Editing a minibinder against Vibrio europaeus CheC

The binder covered a mostly helical surface of the chemotaxis protein CheC from Vibrio europaeus, where acidic side chains lay among hydrophobic ones from the first helix and the C-terminal end. All structures and all gains or losses in binding described here were computed, and none was checked by experiment.

Target sequence: MKLNEIQVDYIQEMFNIGLGDAASELSELVQHEVHISVPKFTLLTRDALIETLNLDPDSEVMTVSVELVGELGGNGMLIFPTGNSLSLVQTIVGDTVSDDGLTELEAEVLTEVGGIILNQIISTIASLLKVSVKTQLPVSNHTSIHSALYQNSESQMVIFVGMSFWVEELSVHGDILFLQSDNMVEVFVQEVDKILEELGI

Starting binder, 79 residues: MTIEELAREYARRMGEKEPQFREVFDALLEAVRGGDVSSARGAIFHAVMLFKKHEDKFSPDEVEEVKEVFKELLREVNQ

Predicted starting complex, target first:
């Protein structure tokens, strides 16, 4: 699979637009400014992916996952380091909930937040590509990073888009990963090549 | 015309048809001034994607003109 610099930048911009849309929606929900990273599209072996994350693979995290079904196959995942999400949960559920109540609600609230973020990114990309995509309901999990990334992993190569968001006022950050199939990369490349051909490039 | 002159001119002209073009060309200007080639190319692609969404707002002559602008912008950034 061969991707040139122009194709990579085009794909990253599609995710950047989607992440911007998701950040705007999250900002309205939490009533604070949401900052985002520049997305990085990378074609990696499974072994190299672990090194890219720069996190202890055995560290415990909360994840929210959405499976994509249809013309764009793949998995979107939001990762929160343990303990970094409770201020976000409190902001959403309000001041009247005790600390014990916040812990009980964490998975439910993060599932909703992760669903908003992931579905908005997916919806934007599907619109830009003019393809049909269905997302399954978001699923949260409390697991190791290694377990989260290696579930159902039979492929030698993974196509990975990584991005991050953070809310300074709440001291919250999250990482967003999209693990893509080879078929999805072919769809991206075809759309980019079509646009470049129409421009006479 | 310089890449900055093109970006300012077409921010105005395309922004009259769809205001979002102003934001996209402003991002291009910031990336060019910062020397960030990848961000500049990203902004051009954002403009291309936005143009394709709103192509019906442009006459056939304008469409051909805009395509040449995108080609020139990409050529300048890819040097």
């Amino acid at each position: 699979m061969k991707l040139n610099e122009i194709q990579v930048d085009y794909i990253q911009e599609m995710f950047n637009i989607g992440l911007g849309d998701a950040a705007s929606e999250l900002s309205e929900l939490v009533q604070h400014e949401v900052h985002i990273s520049v997305p990085k599209f990378t074609l990696l072996t499974r072994d190299a992916l672990i090194e890219t994350l720069n996190l202890d693979p055995d560290s415990e995290v909360m994840t929210v996952s959405v499976e994509l079904v249809g013309e764009l196959g793949g998995n979107g995942m939001l990762i929160f380091p343990t303990g970094n999400s409770l201020s976000l949960v409190q902001t959403i559920v309000g001041d009247t909930v005790s600390d014990d109540g916040l812990t009980e609600l964490e998975a439910e609230v993060l599932t909703e937040v992760g669903g908003i973020i992931l579905n908005q990114i997916i919806s934007t990309i599907a619109s830009l590509l003019k393809v049909s995509v269905k997302t399954q309901l978001p699923v949260s999990n409390h697991t190791s990073i290694h377990s989260a990334l290696y579930q159902n992993s039979e492929s030698q190569m993974v196509i990975f888009v990584g991005m991050s968001f953070w809310v300074e006022e709440l001291s919250v950050h999250g990482d967003i990963l999209f693990l893509q199939s080879d078929n999805m990369v072919e769809v991206f490349v075809q759309e980019v090549d079509k646009i470049l051909e129409e421009l006479g490039i | 015309m310089t890449i900055e002159e093109l970006a300012r001119e077409y921010a105005r002209r395309m922004g009259e048809k769809e205001p979002q073009f102003r934001e996209v060309f402003d991002a291009l200007l910031e990336a060019v001034r910062g020397g960030d080639v990848s961000s500049a190319r990203g902004a051009i692609f954002h403009a291309v994607m936005l143009f394709k969404k709103h192509e019906d707002k442009f006459s056939p002559d304008e469409v051909e003109e805009v395509k040449e602008v995108f080609k020139e912008l990409l050529r300048e950034v890819n040097q």

The binder's third helix made most of the contacts, with its Ser38 hydrogen-bonded to target Asp9 and its His46 to target Glu13, while the fourth helix lay against the target's tail. Every edit was made in the binder, on the best design so far, called the baseline.

The first mutant had alanine in place of Gly42, which grazed target Glu13, and threonine in place of Met49, which rested on target Tyr10, Glu13, Met14, Ile17 and Leu128. The pair was computed to be strongly unfavorable, and no reliable complex emerged. Short threonine probably could not fill methionine's space, though the two edits were not separated.

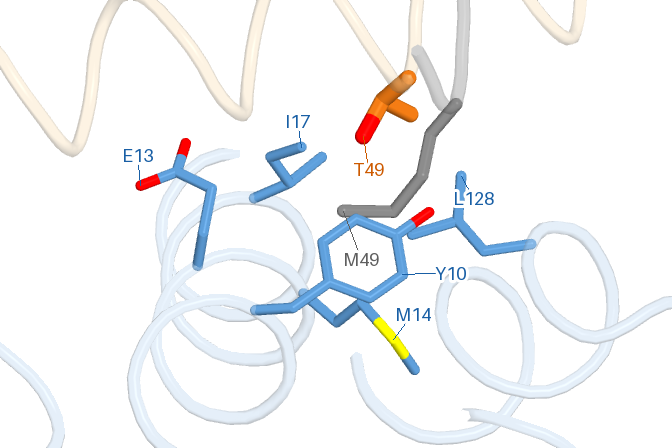
Threonine in place of Met49 near target Tyr10, Met14, Ile17 and Leu128, with the old side chain gray, the new one orange and target residues blue. Only one of the repeated predictions is pictured each time, with dashes for its possible hydrogen bonds; the description keeps to bonds found in a majority of the models.

Next came arginine in place of Lys53, a third-helix residue with no lasting target contact. The computed effect was neutral, and the edit was dropped. Arginine formed a salt bridge with target Asp21 and touched Leu128, but an exposed ion pair may gain little over contact with water.

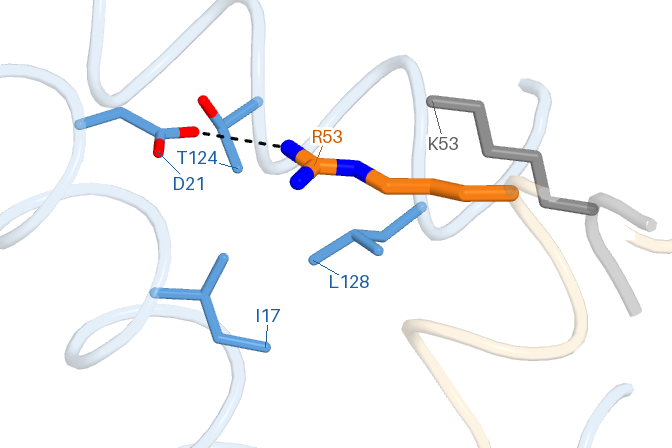
Arginine in place of Lys53, with target Ile17, Asp21, Thr124 and Leu128.

Threonine in place of loop residue Ser59 was combined with glutamate in place of Asp61 on the fourth helix, neither of which had engaged the target. Predicted binding stayed level, as did the baseline. The new side chains were also out of the target's reach.

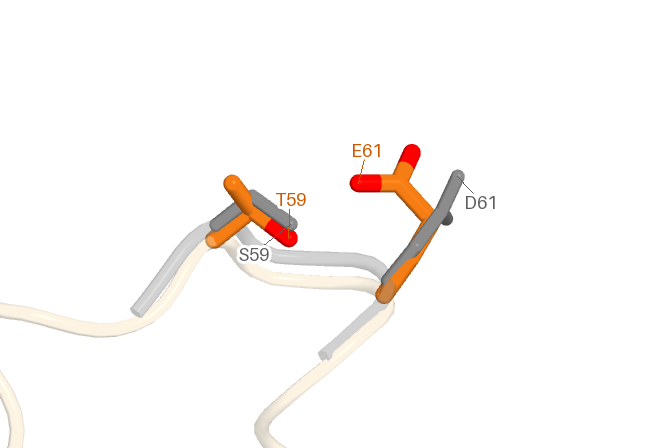
Threonine in place of Ser59 and glutamate in place of Asp61, with no target residue near enough to draw.

Valine in place of Phe45 altered a third-helix residue that lay against target Ile6, Asp9 and Tyr10. This was computed to be highly unfavorable. The binder had no dependable placement, perhaps because valine was too short to cover the patch and, being beta-branched, suited a helix poorly.

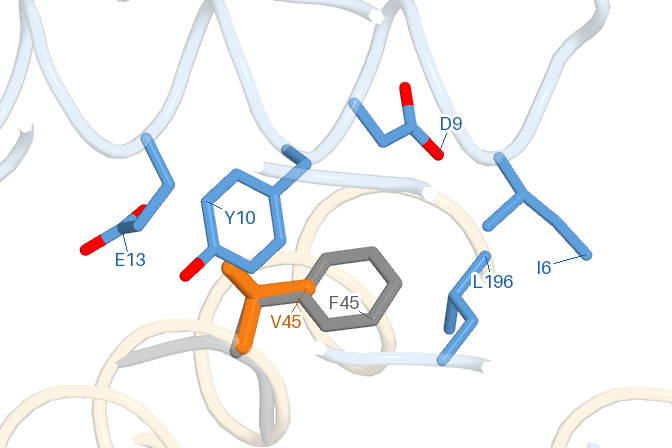
Valine in place of Phe45, laid onto the earlier pose, with target Ile6, Asp9, Tyr10, Glu13 and Leu196.

On the fourth helix, isoleucine in place of Phe70 changed a residue that only brushed target Leu199. The edit was computed to be neutral and was not kept. Isoleucine brushed target Ile201 instead, apparently trading one marginal contact for another.

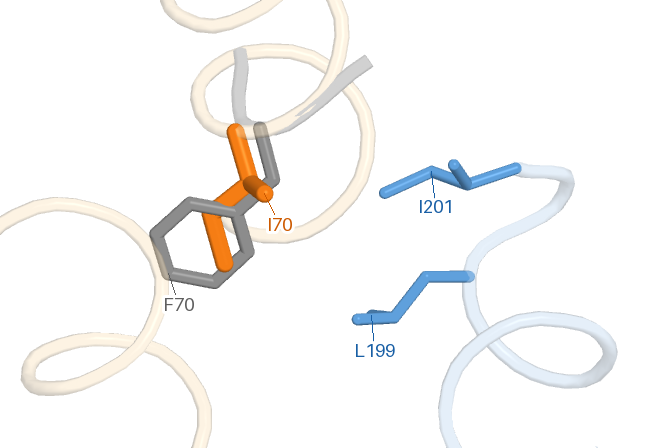
Isoleucine in place of Phe70, with target Leu199 and Ile201.

Another mutant paired methionine in place of that same Phe70 with tyrosine in place of Arg41, which had formed salt bridges from the third helix to target Glu5 and Asp9. Together they were computed to be very unfavorable, leaving the binding mode uncertain. Losing a positive charge beside two acids was a plausible cause, although tyrosine was not tested alone.

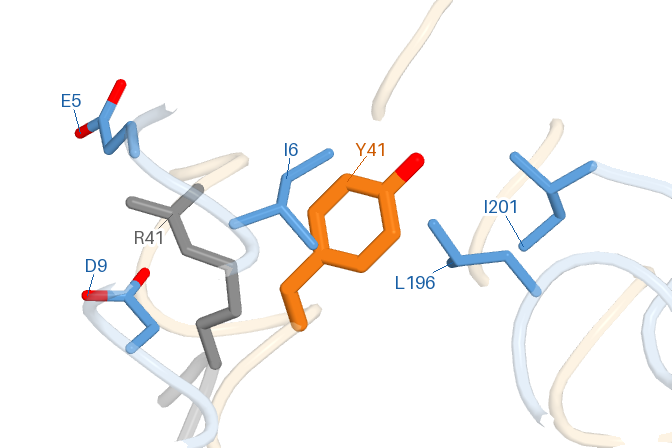
Tyrosine in place of Arg41, with target Glu5, Ile6, Asp9, Leu196 and Ile201.

Phenylalanine in place of Lys67 came with leucine in place of Phe70, both at fourth-helix positions that had touched target Leu199. The calculation showed no real change, and the baseline stood. Phenylalanine leaned on target Glu198 and leucine made no lasting contact, while binder Arg41 and Phe45 reached target Ile6 and Leu199, respectively. Small gains and losses may have cancelled.

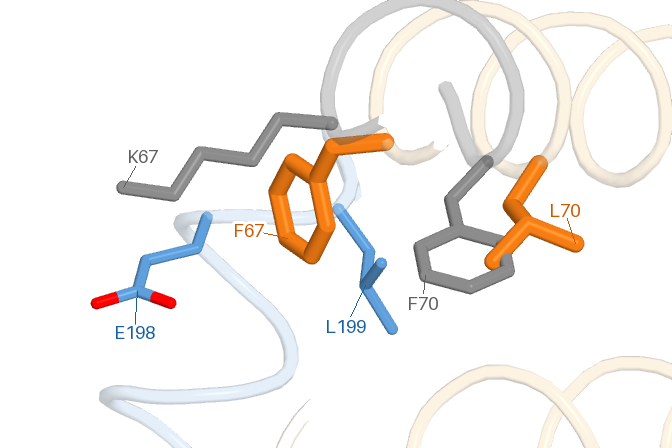
Phenylalanine in place of Lys67 and leucine in place of Phe70, with the old binder laid onto the new pose beside target Glu198 and Leu199.

Leucine in place of Phe45, the ring on target Ile6, Asp9 and Tyr10, was then joined by aspartate in place of Lys52, the third-helix partner of target Glu198. This mutant was computed to be favorable and became the baseline. Leucine kept the ring's partners. Aspartate formed a salt bridge with target Lys130 and touched Ile195, though it sat near the like charge of Glu198, and binder Lys67 gained a hydrogen bond to that glutamate's backbone. The new ion pair may have helped, but this mutant alone could not apportion credit.

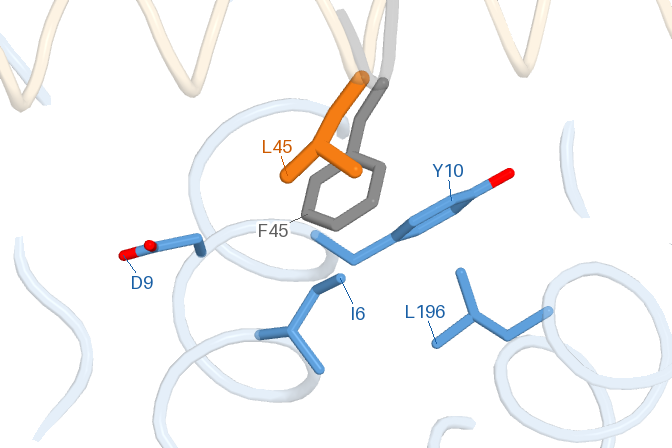
Leucine in place of Phe45, with target Ile6, Asp9, Tyr10 and Leu196.

Methionine in place of Leu74 changed the fourth helix where it met target Ile201. It was computed to be neither favorable nor unfavorable and was left out. Methionine met the same residue, suggesting that either greasy side chain served.

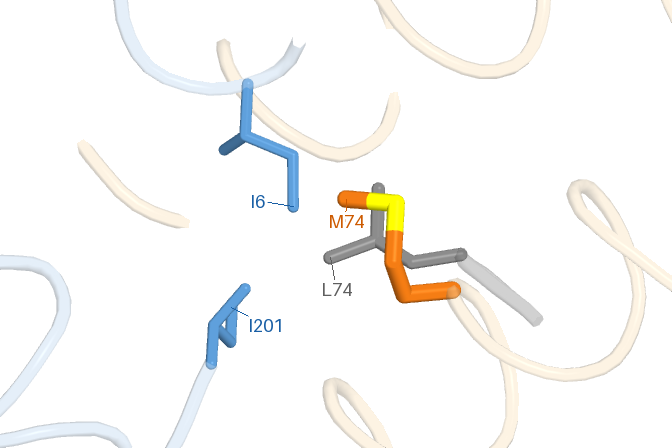
Methionine in place of Leu74, with target Ile6 and Ile201.

Glutamate in place of Asp52 lengthened the acid paired with target Lys130. The edit was computed to be unfavorable. The salt bridge, the contact with target Ile195 and the nearness to Glu198 all persisted, so the contacts did not explain the loss.

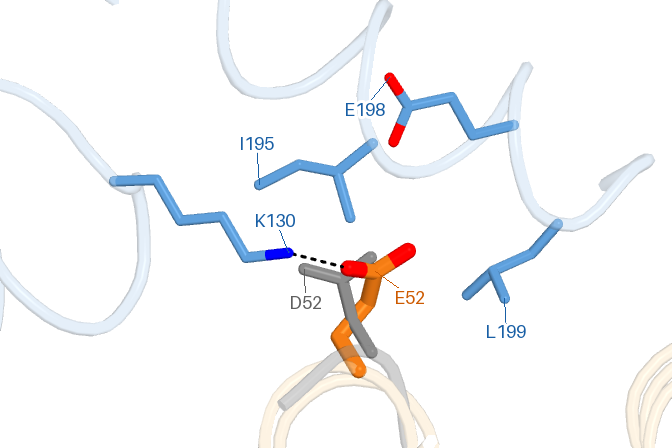
Glutamate in place of Asp52, with target Lys130, Ile195, Glu198 and Leu199.

Glutamine in place of Leu45 put an amide where leucine had met target Ile6, Asp9 and Tyr10. Computed to be sharply unfavorable, it gave no trustworthy pose. Burying a polar group on this largely hydrophobic patch was probably costly.

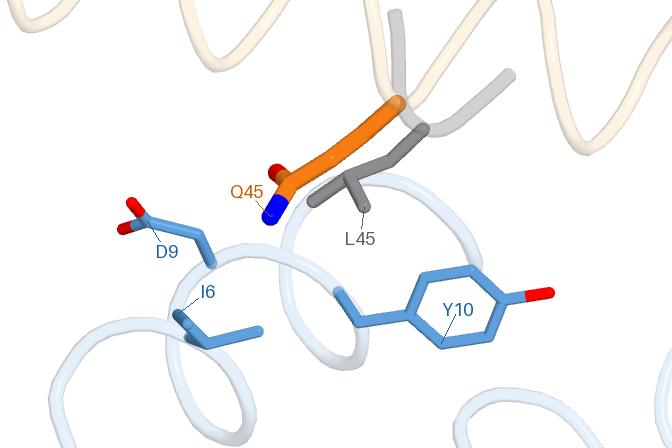
Glutamine in place of Leu45, with target Ile6, Asp9 and Tyr10.

Methionine in place of Leu45, on that same patch, was tried with asparagine in place of Asp52, the partner of target Lys130. The combination was computed to be strongly unfavorable, and the model could not dock it with confidence. The lost charge, the more flexible side chain or both could have been responsible.

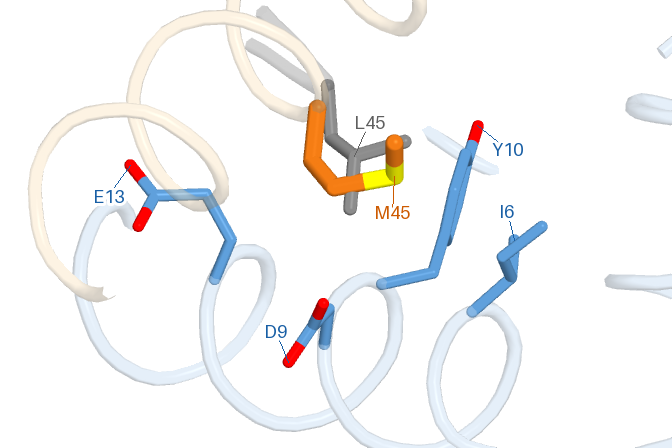
Methionine in place of Leu45, with target Ile6, Asp9, Tyr10 and Glu13.

Leucine in place of Lys67 replaced a residue that touched target Leu199 and hydrogen-bonded to the backbone of Glu198. This too was computed to be very unfavorable, with no convincing complex. The hydrogen bond may have mattered in this baseline, since phenylalanine had been tolerated in a double mutant of the starting design, which lacked that bond.

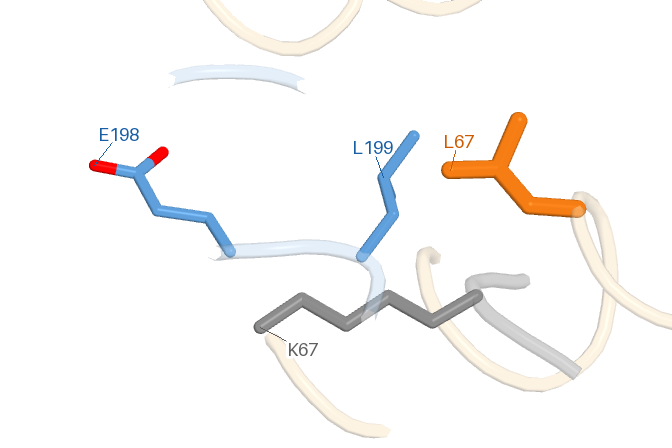
Leucine in place of Lys67, laid onto the earlier pose, with target Glu198 and Leu199.

Phenylalanine in place of Leu45 returned the original residue to the patch of target Ile6, Asp9 and Tyr10. It was computed to be strongly favorable and was carried forward. The ring now also reached target Glu13, Leu196, Leu199 and Ile201, probably tying the first helix and the tail into one hydrophobic contact. Binder Ser38 regained its hydrogen bond to target Asp9, Lys67 lost its backbone bond, and Asp52 no longer crowded target Glu198. Because this design differed from the start only by Asp52, the aspartate accounted for the predicted gain over the start, and leucine had evidently held it back.

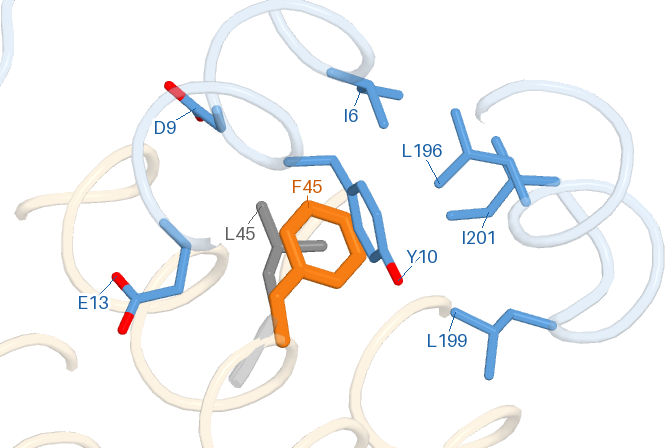
Phenylalanine in place of Leu45, with target Ile6, Tyr10, Leu196, Leu199 and Ile201.

Serine in place of Gly42, which skimmed target Glu13, was combined with arginine in place of Lys53, which still had no steady partner. The pair was computed to be favorable, and both edits entered the baseline. Serine lightly touched target Asp9 and Glu13, and arginine paired with Asp21. Serine may have steadied the helix, or the salt bridge may have counted for more in this background; neither edit was tested alone here.

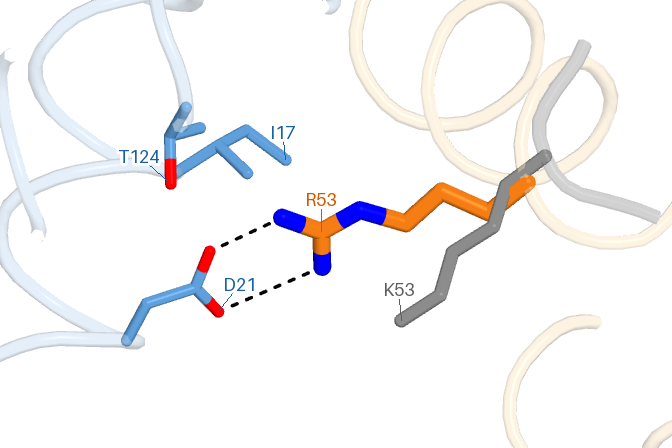
Arginine in place of Lys53, with target Ile17, Asp21 and Thr124.

Isoleucine in place of Arg41, which bridged target Glu5 and Asp9, came with isoleucine in place of Phe45, the ring between the target's first helix and tail. The result was computed to be highly unfavorable, with no credible pose. Removing both the charge and the ring probably undermined the site, though their shares were unknown.

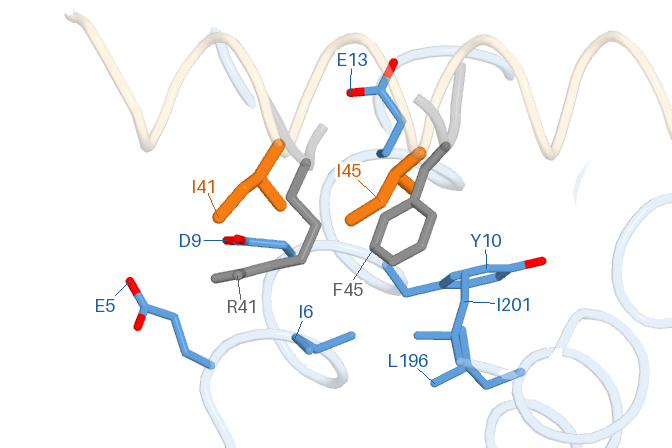
Isoleucine in place of both Arg41 and Phe45, with target Glu5, Ile6, Asp9, Tyr10 and Leu196.

The best design overall carried Ser42, Asp52 and Arg53. Its interface was modelled with confidence, and its predicted binding was far better than the start's.

Final binder: MTIEELAREYARRMGEKEPQFREVFDALLEAVRGGDVSSARSAIFHAVMLFDRHEDKFSPDEVEEVKEVFKELLREVNQ

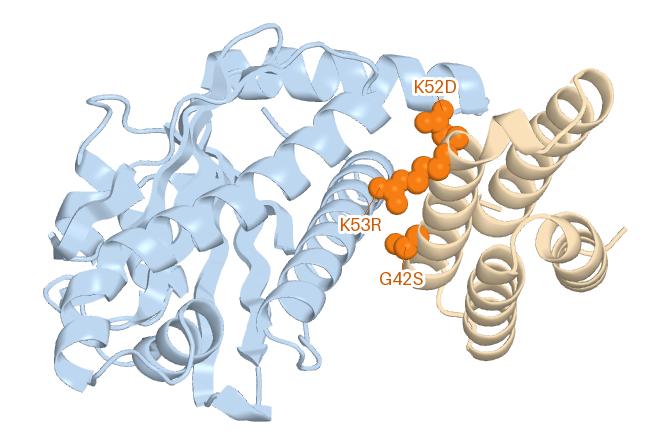
The final complex, with the target pale blue, the binder pale orange and side chains that differ from the start as orange spheres.

The predictions favored a binder with phenylalanine at position 45, spanning the target's first helix and tail, and aspartate at 52, facing target Lys130. Around these, the best design kept Arg41 against target Glu5 and Asp9, Met49 on the hydrophobic patch by target Met14 and Ile17, and hydrogen bonds from Ser38 and His46, neither of which was varied. Serine at 42 and arginine at 53 were favored together, while binder positions 59, 61, 70 and 74 looked tolerant. The predictions argued against smaller or polar residues at 45, glutamate at 52 and, in the background tested, leucine at 67, and paired edits advised caution about removing the charge at 41 or shortening Met49.